User: The target is the glucose-subfamily IIA subunit of a PTS system from Actinomycetes.

Target sequence: MFGLGKKKVEFHPVFAGTVVPVTKVPDPVFSQGMLGEGYAVVPPVEADELVVCAPTDGTVAKIFKTLHAFTMHVDSGVDLLVHIGLDTVELRGEGFTALVEKGAQVTAGTPIMRVDAAALRAAGKDLITPVVFTEKVQVKSVGVNEGVAGLDDVAATVTLA

Starting minibinder: NKKKIKITKKQTDLILKYFFKEFPEVKNDKELIKELKKILSNKKKDFQEASQKIFKEVTDKYA

Here is the predicted structure of the unmutated complex.
């Protein structure tokens, strides 16, 4: 069987930007790891639109009714949340356009959500976007590659339990 | 073994506030709130284990 190293899964930025550890997110639910280990991506300050892409191959399990977040299931046994910006639930879906449906099978880089970044910033929202691994029992460790990254760069590597 | 981090009242308040904000429907679901508080009162879980269980239950129902 190839891939005896199936214990590792690579994750990409959900958009080009600056990768930081989840501990640097200015929201204690994320920074204290309450929802899981992970990383976050800070978009460029000049971006008027963001396209939030799948960070890896998998299935879009849920798209939140308010569109500010979605979950994915990766077949190798990883569940994750992408939470687009902070306090963005308050926008009640304004500024978000879903590009796929719940249940879609996607590859790394597949566009999932179009975001009007200019409008979100005008509403006072921080656009830092956490990606957190929501099932602790699946995850042995998370390595985060901090720094400026494009969609093709590895932002984090999960070692499966 | 990693040392378990006890769930405090402050952490309970933070995670419940987060879920009430993310899913306003939870505020009116008294049986779910009772179950979430039971999960958060379990002294044998660290706060991440409790929070992730709540995340799964709330998102399964309301996401």
């Amino acid at each position: 069987m190839f891939g005896l190293g199936k214990k590792k899964v690579e994750f990409h930025p959900v958009f080009a930007g600056t990768v930081v550890p989840v501990t640097k997110v200015p929201d204690p639910v994320f920074s204290q790891g309450m929802l899981g280990e992970g990383y976050a991506v800070v978009p460029p300050v000049e971006a008027d639109e963001l396209v939030v892409c799948a960070p890896t191959d998998g299935t879009v399990a849920k798209i939140f009714k308010t569109l500010h977040a979605f979950t994915m299931h990766v077949d190798s046994g990883v569940d994750l949340l992408v939470h687009i910006g902070l306090d963005t639930v308050e926008l009640r879906g304004e500024g978000f356009t879903a590009l796929v449906e719940k249940g879609a099978q996607v590859t790394a880089g597949t566009p999932i959500m179009r975001v009007d970044a200019a409008a979100l910033r005008a509403a006072g929202k921080d656009l830092i976007t956490p990606v957190v691994f929501t099932e602790k029992v699946q995850v042995k460790s998370v390595g985060v590659n901090e720094g400026v990254a494009g969609l093709d760069d590895v932002a984090a590597t999960v070692t499966l339990a | 073994n990693k040392k378990k981090i006890k769930i405090t009242k402050k952490q309970t308040d933070l995670i419940l506030k987060y879920f009430f904000k993310e899913f306003p429907e939870v505020k009116n679901d008294k049986e779910l709130i009772k179950e979430l508080k039971k999960i958060l009162s379990n002294k044998k879980k660290d706060f991440q284990e409790a929070s992730q269980k709540i995340f799964k239950e709330v998102t399964d129902k309301y996401a």

The structures and binding effects discussed here are all computed predictions, not measurements.

The first step is Q48D. In binder helix 4, Q48 hydrogen-bonds to the backbone of target G33 and rests against G36. What would you expect the edit to do to binding strength?

Expert: Probably nothing, so the starting sequence remains the working design. D48 trades those contacts for a salt bridge with target K136, while binder D46 loses its own bridge to that lysine and binder Q52 lets go of target L35. The new charge pair seems only to replace an existing one.

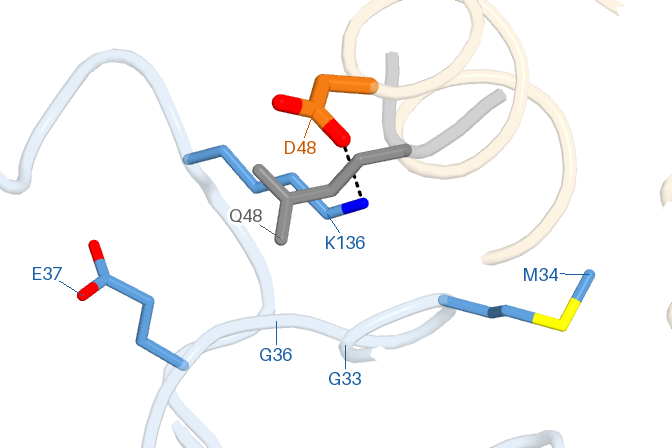
Q48D, with the old side chain in gray, the new one in orange, and target residues including G33, G36 and K136 in blue. The close-ups each come from a single predicted structure, whose polar contacts are dashed; some don't hold up in repeat predictions, and the text doesn't count them.

User: In binder helix 1, Y18 lies against target V29, F30 and L35. Would Y18F count as an affinity-maturing edit?

Expert: Yes, it matures predicted affinity and joins the working design. F18 keeps all three contacts, and binder F55 now also reaches target T71. This nonpolar patch likely prefers a ring without a hydroxyl, which is costly to bury without a partner.

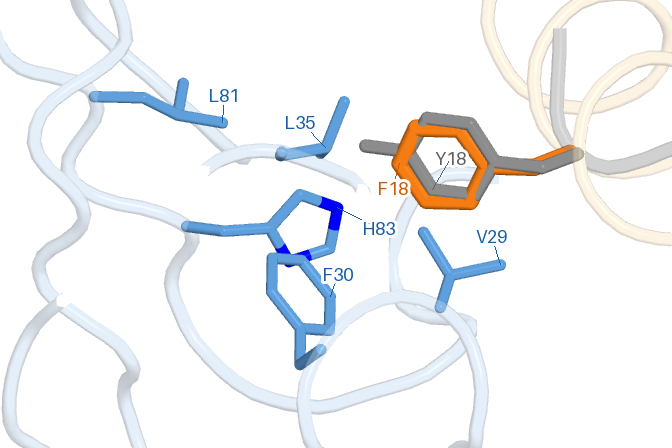
Y18F beside target V29, F30, L35, L81 and H83.

User: Binder L14, in helix 1, touches target P28 and M34. Would L14I compromise the binder's hold?

Expert: Unlikely; the modelled hold stays about the same, and L14 is kept. I14 touches target M34 but no longer P28, suggesting that the proline contact contributes little by itself.

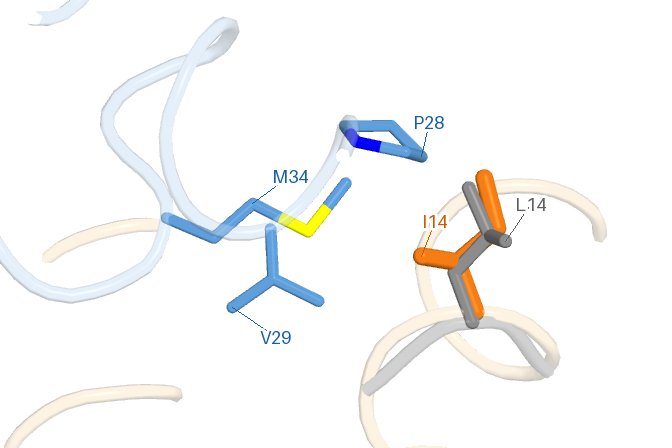
L14I with target P28, V29 and M34.

User: K6 sits in a binder loop with no lasting target contact. What would you expect K6P to do to binding strength, if anything?

Expert: Probably nothing, and the edit is not carried forward. P6 makes no lasting contact either. The loop apparently tolerates proline's restricted backbone without benefiting from it.

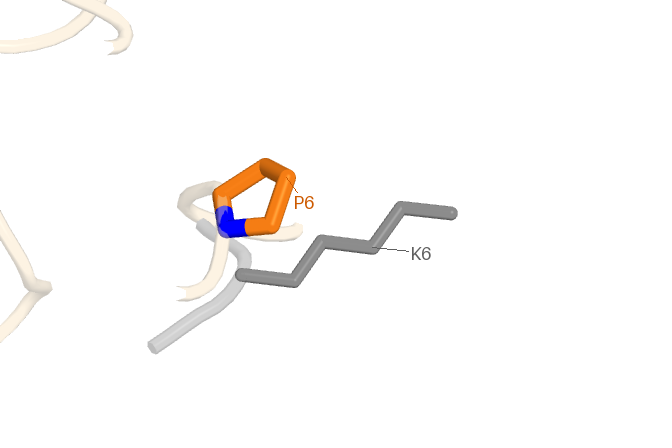
K6P, with no target residue near enough to draw.

User: T59, in binder helix 4, leans on target F64. Would T59V mature affinity?

Expert: No, predicted affinity stays flat, so T59 remains. V59 meets the same ring, and binder D60 gains a backbone hydrogen bond with target K62. Threonine and valine have nearly the same shape, which may matter more here than polarity.

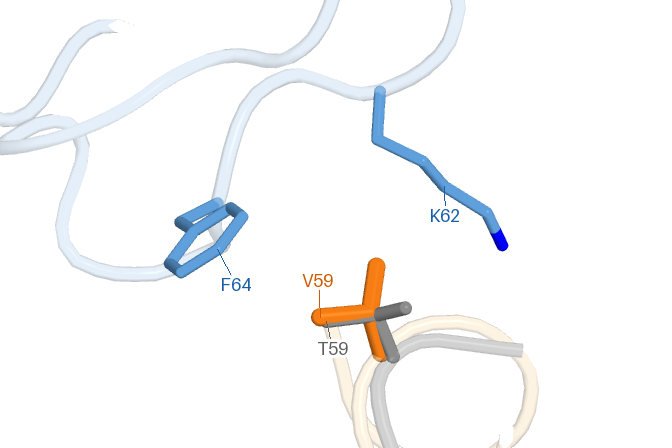
T59V next to target K62 and F64.

User: The next step pairs Q11N with K56Q. Binder Q11, in helix 1, contacts target M34, while K56, in helix 4, only grazes target E135. Would the pair compromise the hold?

Expert: Unlikely; the hold is predicted to stay much the same, and neither edit is kept. The shorter N11 still reaches M34, and Q56 still grazes E135. A salt bridge appears between binder K2 and target E37 without evident benefit. Both edits probably preserve what the old side chains did.

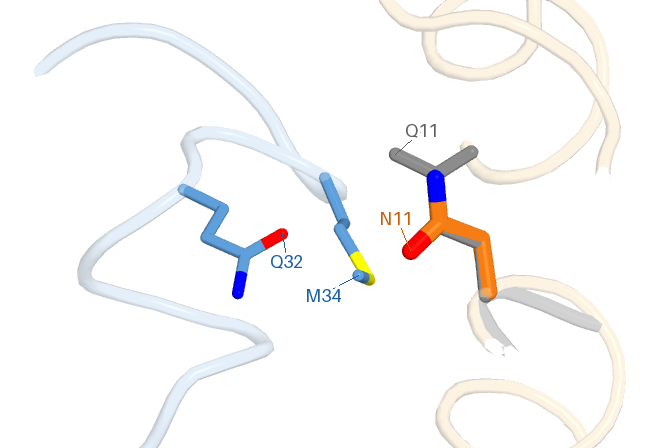
Q11N near target Q32 and M34.

User: Binder Y62, at the end of helix 4, just brushes target K65. What would you expect Y62Q to do to binding?

Expert: Probably weaken it, according to the prediction, so Y62 stays. Q62 makes a backbone hydrogen bond with target K62 and touches F64, but binder A63 loses its contact with that ring. Elsewhere, binder F19 meets target L35 and binder S51 bonds to the backbone of target M34. These gains do not explain a decline; perhaps tyrosine helps position the binder's tail.

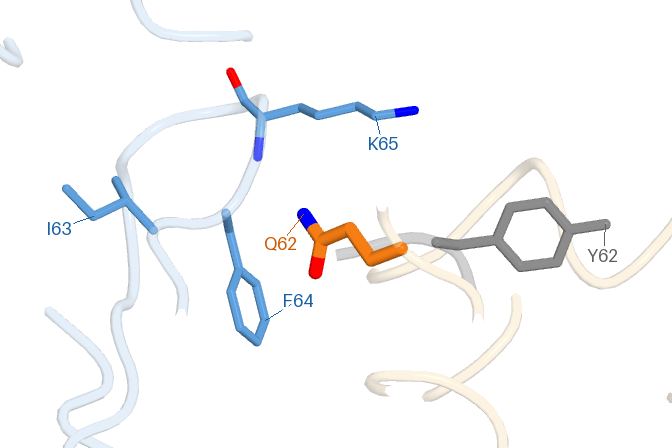
Y62Q alongside target I63, F64 and K65.

User: Back to binder Q11, which rests on target M34. Would Q11E be an affinity-maturing edit?

Expert: No, computed affinity is essentially level, and Q11 stays. E11 hardly reaches M34 and finds no salt-bridge partner, so close contact from this position looks dispensable.

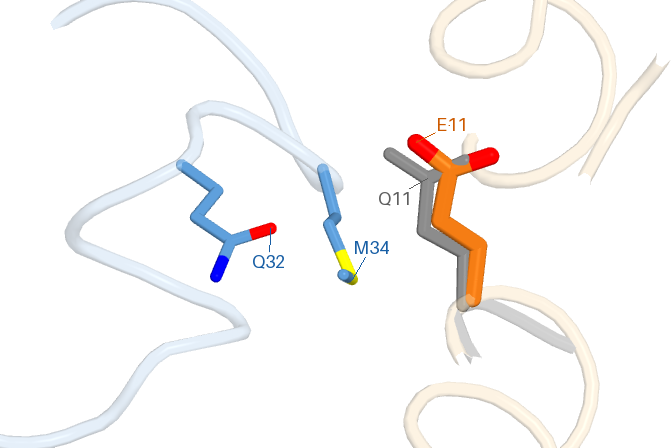
Q11E with target Q32 and M34.

User: Would Q11I, at that same contact with target M34, compromise the hold?

Expert: Unlikely; the predicted hold is about the same, so the working design is unchanged. I11 lies against M34. Binder F19 gains target L35, binder S51 bonds to the M34 backbone, and binder I15 loses target V29. With polar, charged and nonpolar residues all tolerated, position 11 appears peripheral.

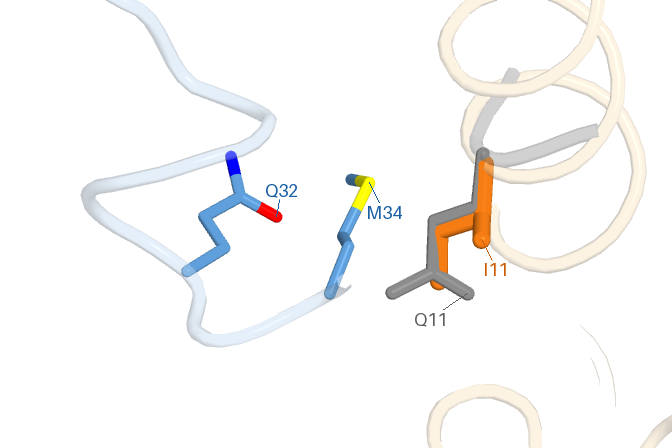
Q11I beside target Q32 and M34.

User: E25, in binder helix 2, has no persistent contact with the target. What should E25Q do to binding strength?

Expert: Nothing much is expected, and E25 is retained. Q25 also stays off the target, so the charge here probably has little bearing on the interface.

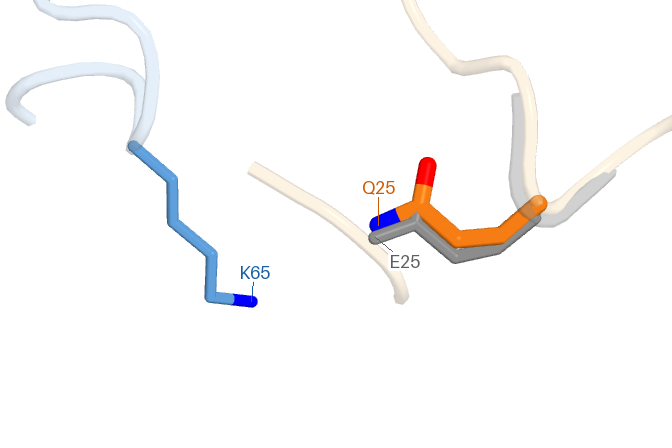
E25Q with target K65.

User: Now L14W together with F23V. Binder L14 touches target P28 and M34, and F23, in a binder loop, sits against target F64. Would these edits mature affinity?

Expert: No, they erode predicted affinity, and both are dropped. W14 keeps the leucine's partners and adds target Q32, and binder S51 bonds to the M34 backbone, but V23 scarcely reaches F64. Losing contact between two aromatic rings is a plausible cost, as is tryptophan's bulk. This step cannot separate them.

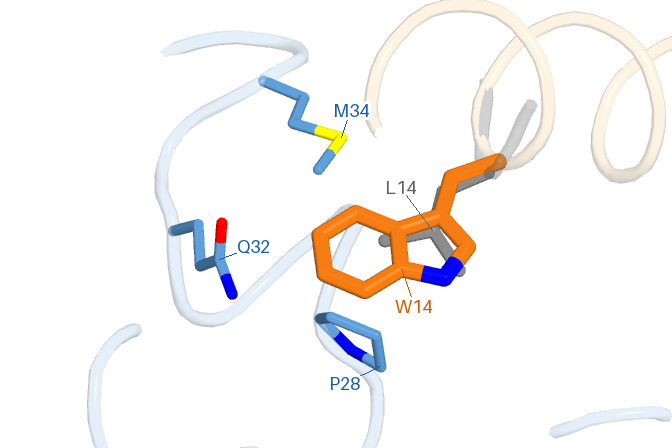
L14W among target P28, Q32 and M34.

User: Next come E22Y and Q52F. In binder helix 1, E22 hydrogen-bonds to target H68 and H83 and touches V89. In helix 4, Q52 bonds to the backbone of target L35, F133, T134 and K136. Would the pair compromise the hold?

Expert: Yes, the modelled hold is far weaker, and neither edit is kept. Y22 still touches all three partners but hydrogen-bonds only to H83. F52 rests on target T134 and E135 with every backbone bond gone. Binder F55 loses target L35 and binder I15 loses target V29, though binder T59 and D60 pick up target K62. The likely cause is lost hydrogen bonding, with each edit's share unresolved by this step.

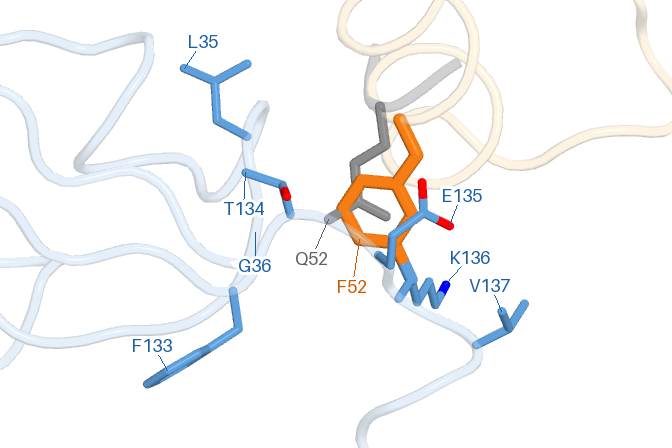
Q52F with target L35, F133, T134, E135 and K136.

User: In binder helix 4, E49 lies against target K136 and Y62 skims target K65. What would you expect E49Q plus Y62D to do to binding?

Expert: The pair is predicted to weaken it and is set aside. Q49 still touches K136. D62 forms a salt bridge with K65 and a backbone hydrogen bond with target K62. However, binder T59 shifts onto K62, and both it and binder A63 leave target F64. New polar contacts may be poor compensation for uncovering that ring.

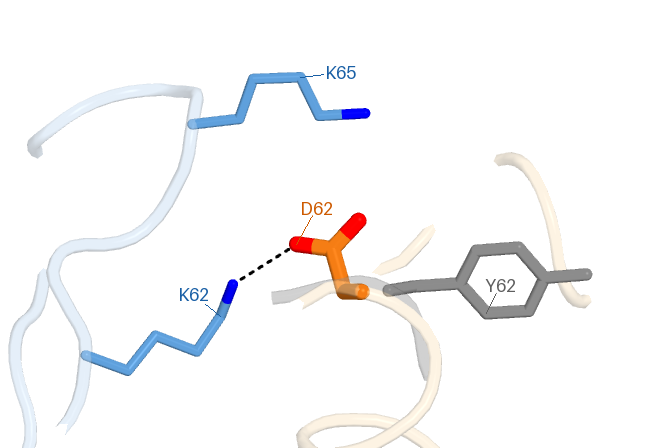
Y62D near target K62 and K65.

User: Binder K53, also in helix 4, makes no consistent target contact. Would K53I mature affinity?

Expert: No, it erodes computed affinity, so K53 stays. I53 does not engage the target either, yet binder Q52 loses its bond to target F133, binder Q48 leaves target G36, and binder I15 leaves target V29. The effect looks indirect: a β-branched residue beside Q52 may disturb how the helix sits.

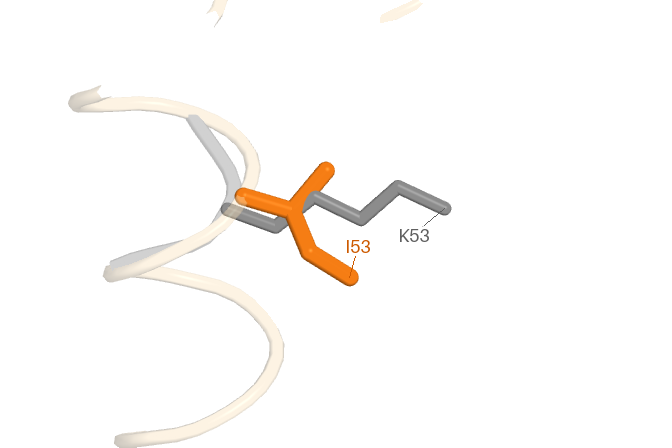
K53I, with no target residue within drawing range.

User: Would Q52F alone compromise the hold? It replaces the binder glutamine that bonds to the backbone of target L35, F133, T134 and K136.

Expert: Yes, the predicted hold weakens, and Q52 is kept. F52 again touches target T134 and E135 without hydrogen bonds, and binder F55 again loses target L35. An amide can both donate to and accept from backbone groups, whereas a phenyl ring likely leaves them unsatisfied. The decline is smaller than with E22Y included, suggesting that E22Y adds its own cost in that pair.

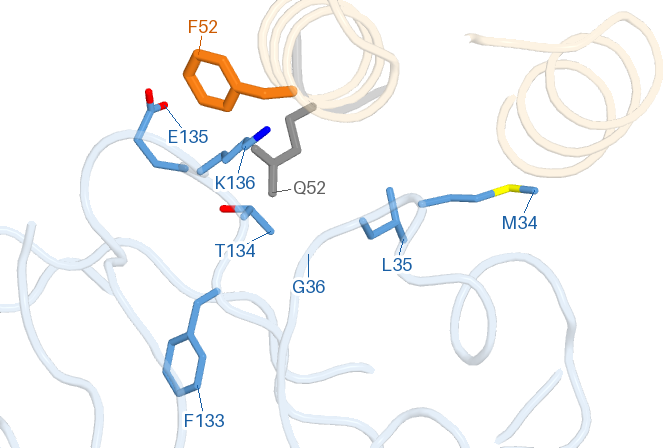
Q52F beside target M34, L35, F133, T134 and K136.

User: Binder Q48 bonds to the backbone of target G33 and touches G36. What would you expect Q48Y to do to binding strength?

Expert: Weaker binding is expected, so Q48 remains. Y48 spreads over target G33, M34 and K136 without the hydrogen bond, and binder Q52 loses its bonds to target L35 and F133. Q48D gives up the G33 and L35 bonds at no net cost, so the difference may be that tyrosine disturbs Q52 further and offers no salt bridge.

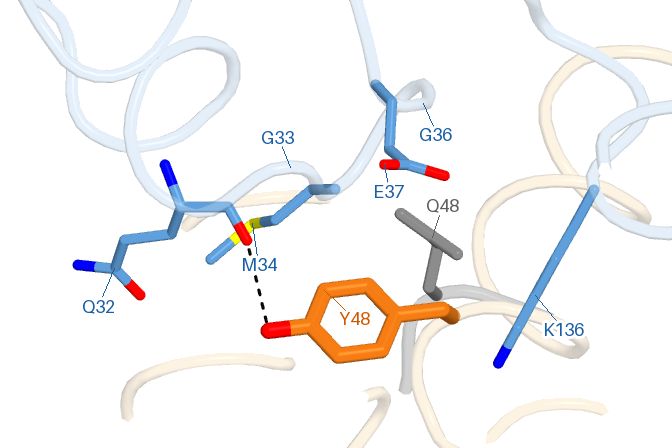
Q48Y with target G33, M34, G36 and K136.

User: Would E49Q by itself, where the binder meets target K136, be affinity-maturing?

Expert: No, predicted affinity stays flat, and the edit is left out. Q49 only brushes target K136 and V137, while binder Q11 gains a hydrogen bond to target Q32. The charge seems unnecessary, which points to Y62D as the likelier liability in the earlier pair.

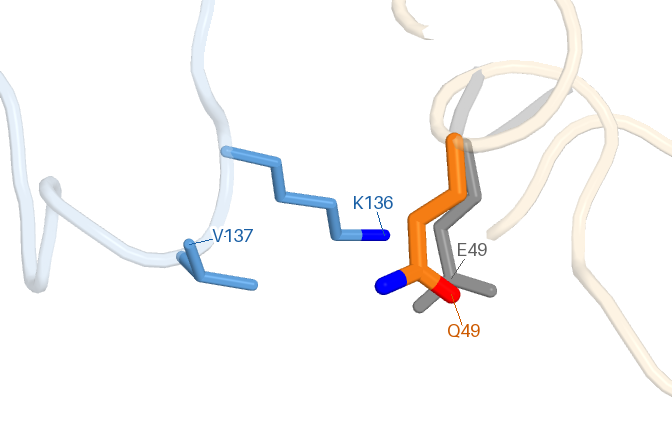
E49Q next to target K136 and V137.

User: This step combines L14M and F19N in binder helix 1. L14 contacts target P28 and M34, and F19 lightly touches target L35. Would the pair compromise the hold?

Expert: Unlikely; the hold is predicted to tighten, and both edits enter the working design. M14 reaches target V29 as well as P28 and M34, while N19 has no lasting target contact. Binder F18 trades target F30 for M34, and binder S51 bonds to the M34 backbone. Binder Q11 and I15 lose target M34 and V29, respectively. Flexible methionine may fit this nonpolar patch better, but F19N could also let the helix settle differently, so neither earns the credit alone.

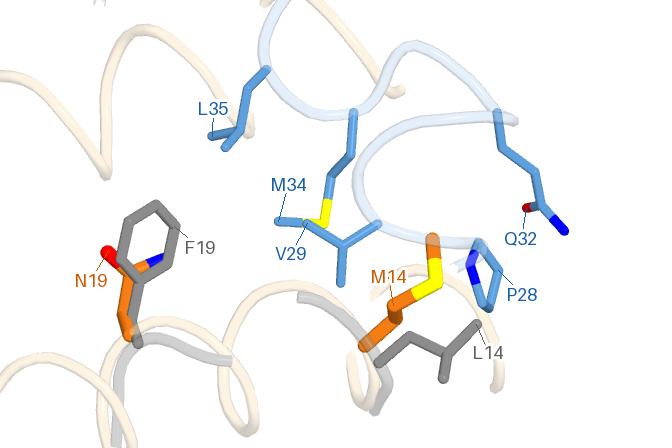
L14M and F19N with target P28, V29, Q32, M34 and L35.

User: Binder E22 bonds to target H68 and H83 and touches V89. Binder S51, in helix 4, sits against target M34 and bonds to its backbone. What would you expect E22D with S51R to do to binding?

Expert: They are predicted to weaken it greatly, so neither is adopted. D22 keeps both histidine bonds but loses V89. R51 touches target M34 and L35 and now bonds to the backbone of L35 and T134. Meanwhile binder Q52 loses its L35 bond, binder F18 leaves M34, and binder D46 loses its bridge to target K136. Arginine may crowd a site suited to a small residue, and aspartate may be too short, but their effects are not isolated.

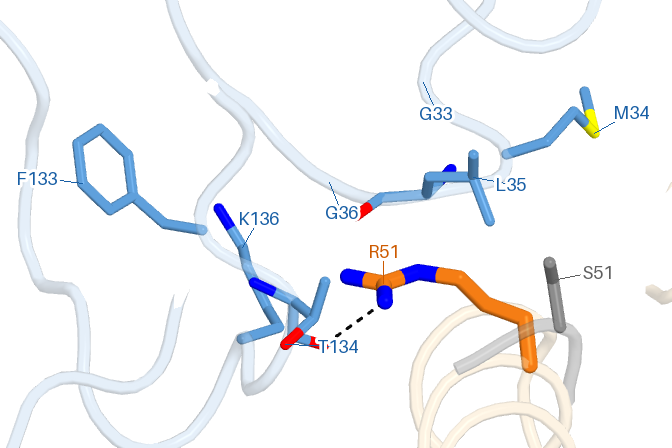
S51R among target M34, L35, F133, T134 and K136.

User: Which design comes out best overall?

Expert: The one carrying Y18F, L14M and F19N. It is predicted to bind better than the start, and its interface is modelled with confidence.

Final sequence: NKKKIKITKKQTDMILKFNFKEFPEVKNDKELIKELKKILSNKKKDFQEASQKIFKEVTDKYA

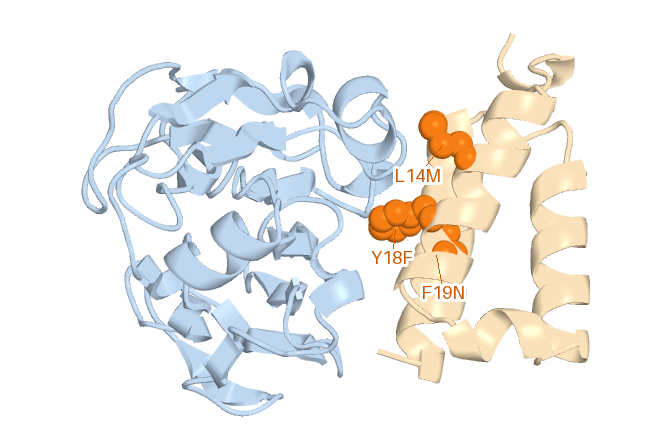
The whole final complex, with the target in pale blue, the binder in pale orange, and side chains that differ from the start as orange spheres.

User: What does this target want from a binder?

Expert: The predictions favor nonpolar cover for target P28, V29, M34 and L35: phenylalanine over tyrosine at binder position 18, and methionine at 14, supported only in combination with N19. Binder I15, F47 and F55 extend that cover, though no edit tests them. Target F64 appears to benefit from staying covered by binder F23, F55, T59 and A63, with tyrosine retained at binder position 62.

They also favor well-fitted polar groups: glutamine at binder position 52 for the target's backbone, probably glutamate at 22 for target H68 and H83, and possibly a small residue at 51. Binder K21 pairs with target D87 and E90, and binder D46 with target K136, although neither position is varied. Binder positions 6, 11, 25 and 49 tolerate the replacements tried without gain.

The predictions argue against aromatic rings at binder positions 48 and 52, isoleucine at 53, and the pairs L14W with F23V and E22D with S51R. On this surface, an added contact seldom seems to repay disturbing the hydrogen bonds and nonpolar packing already in place.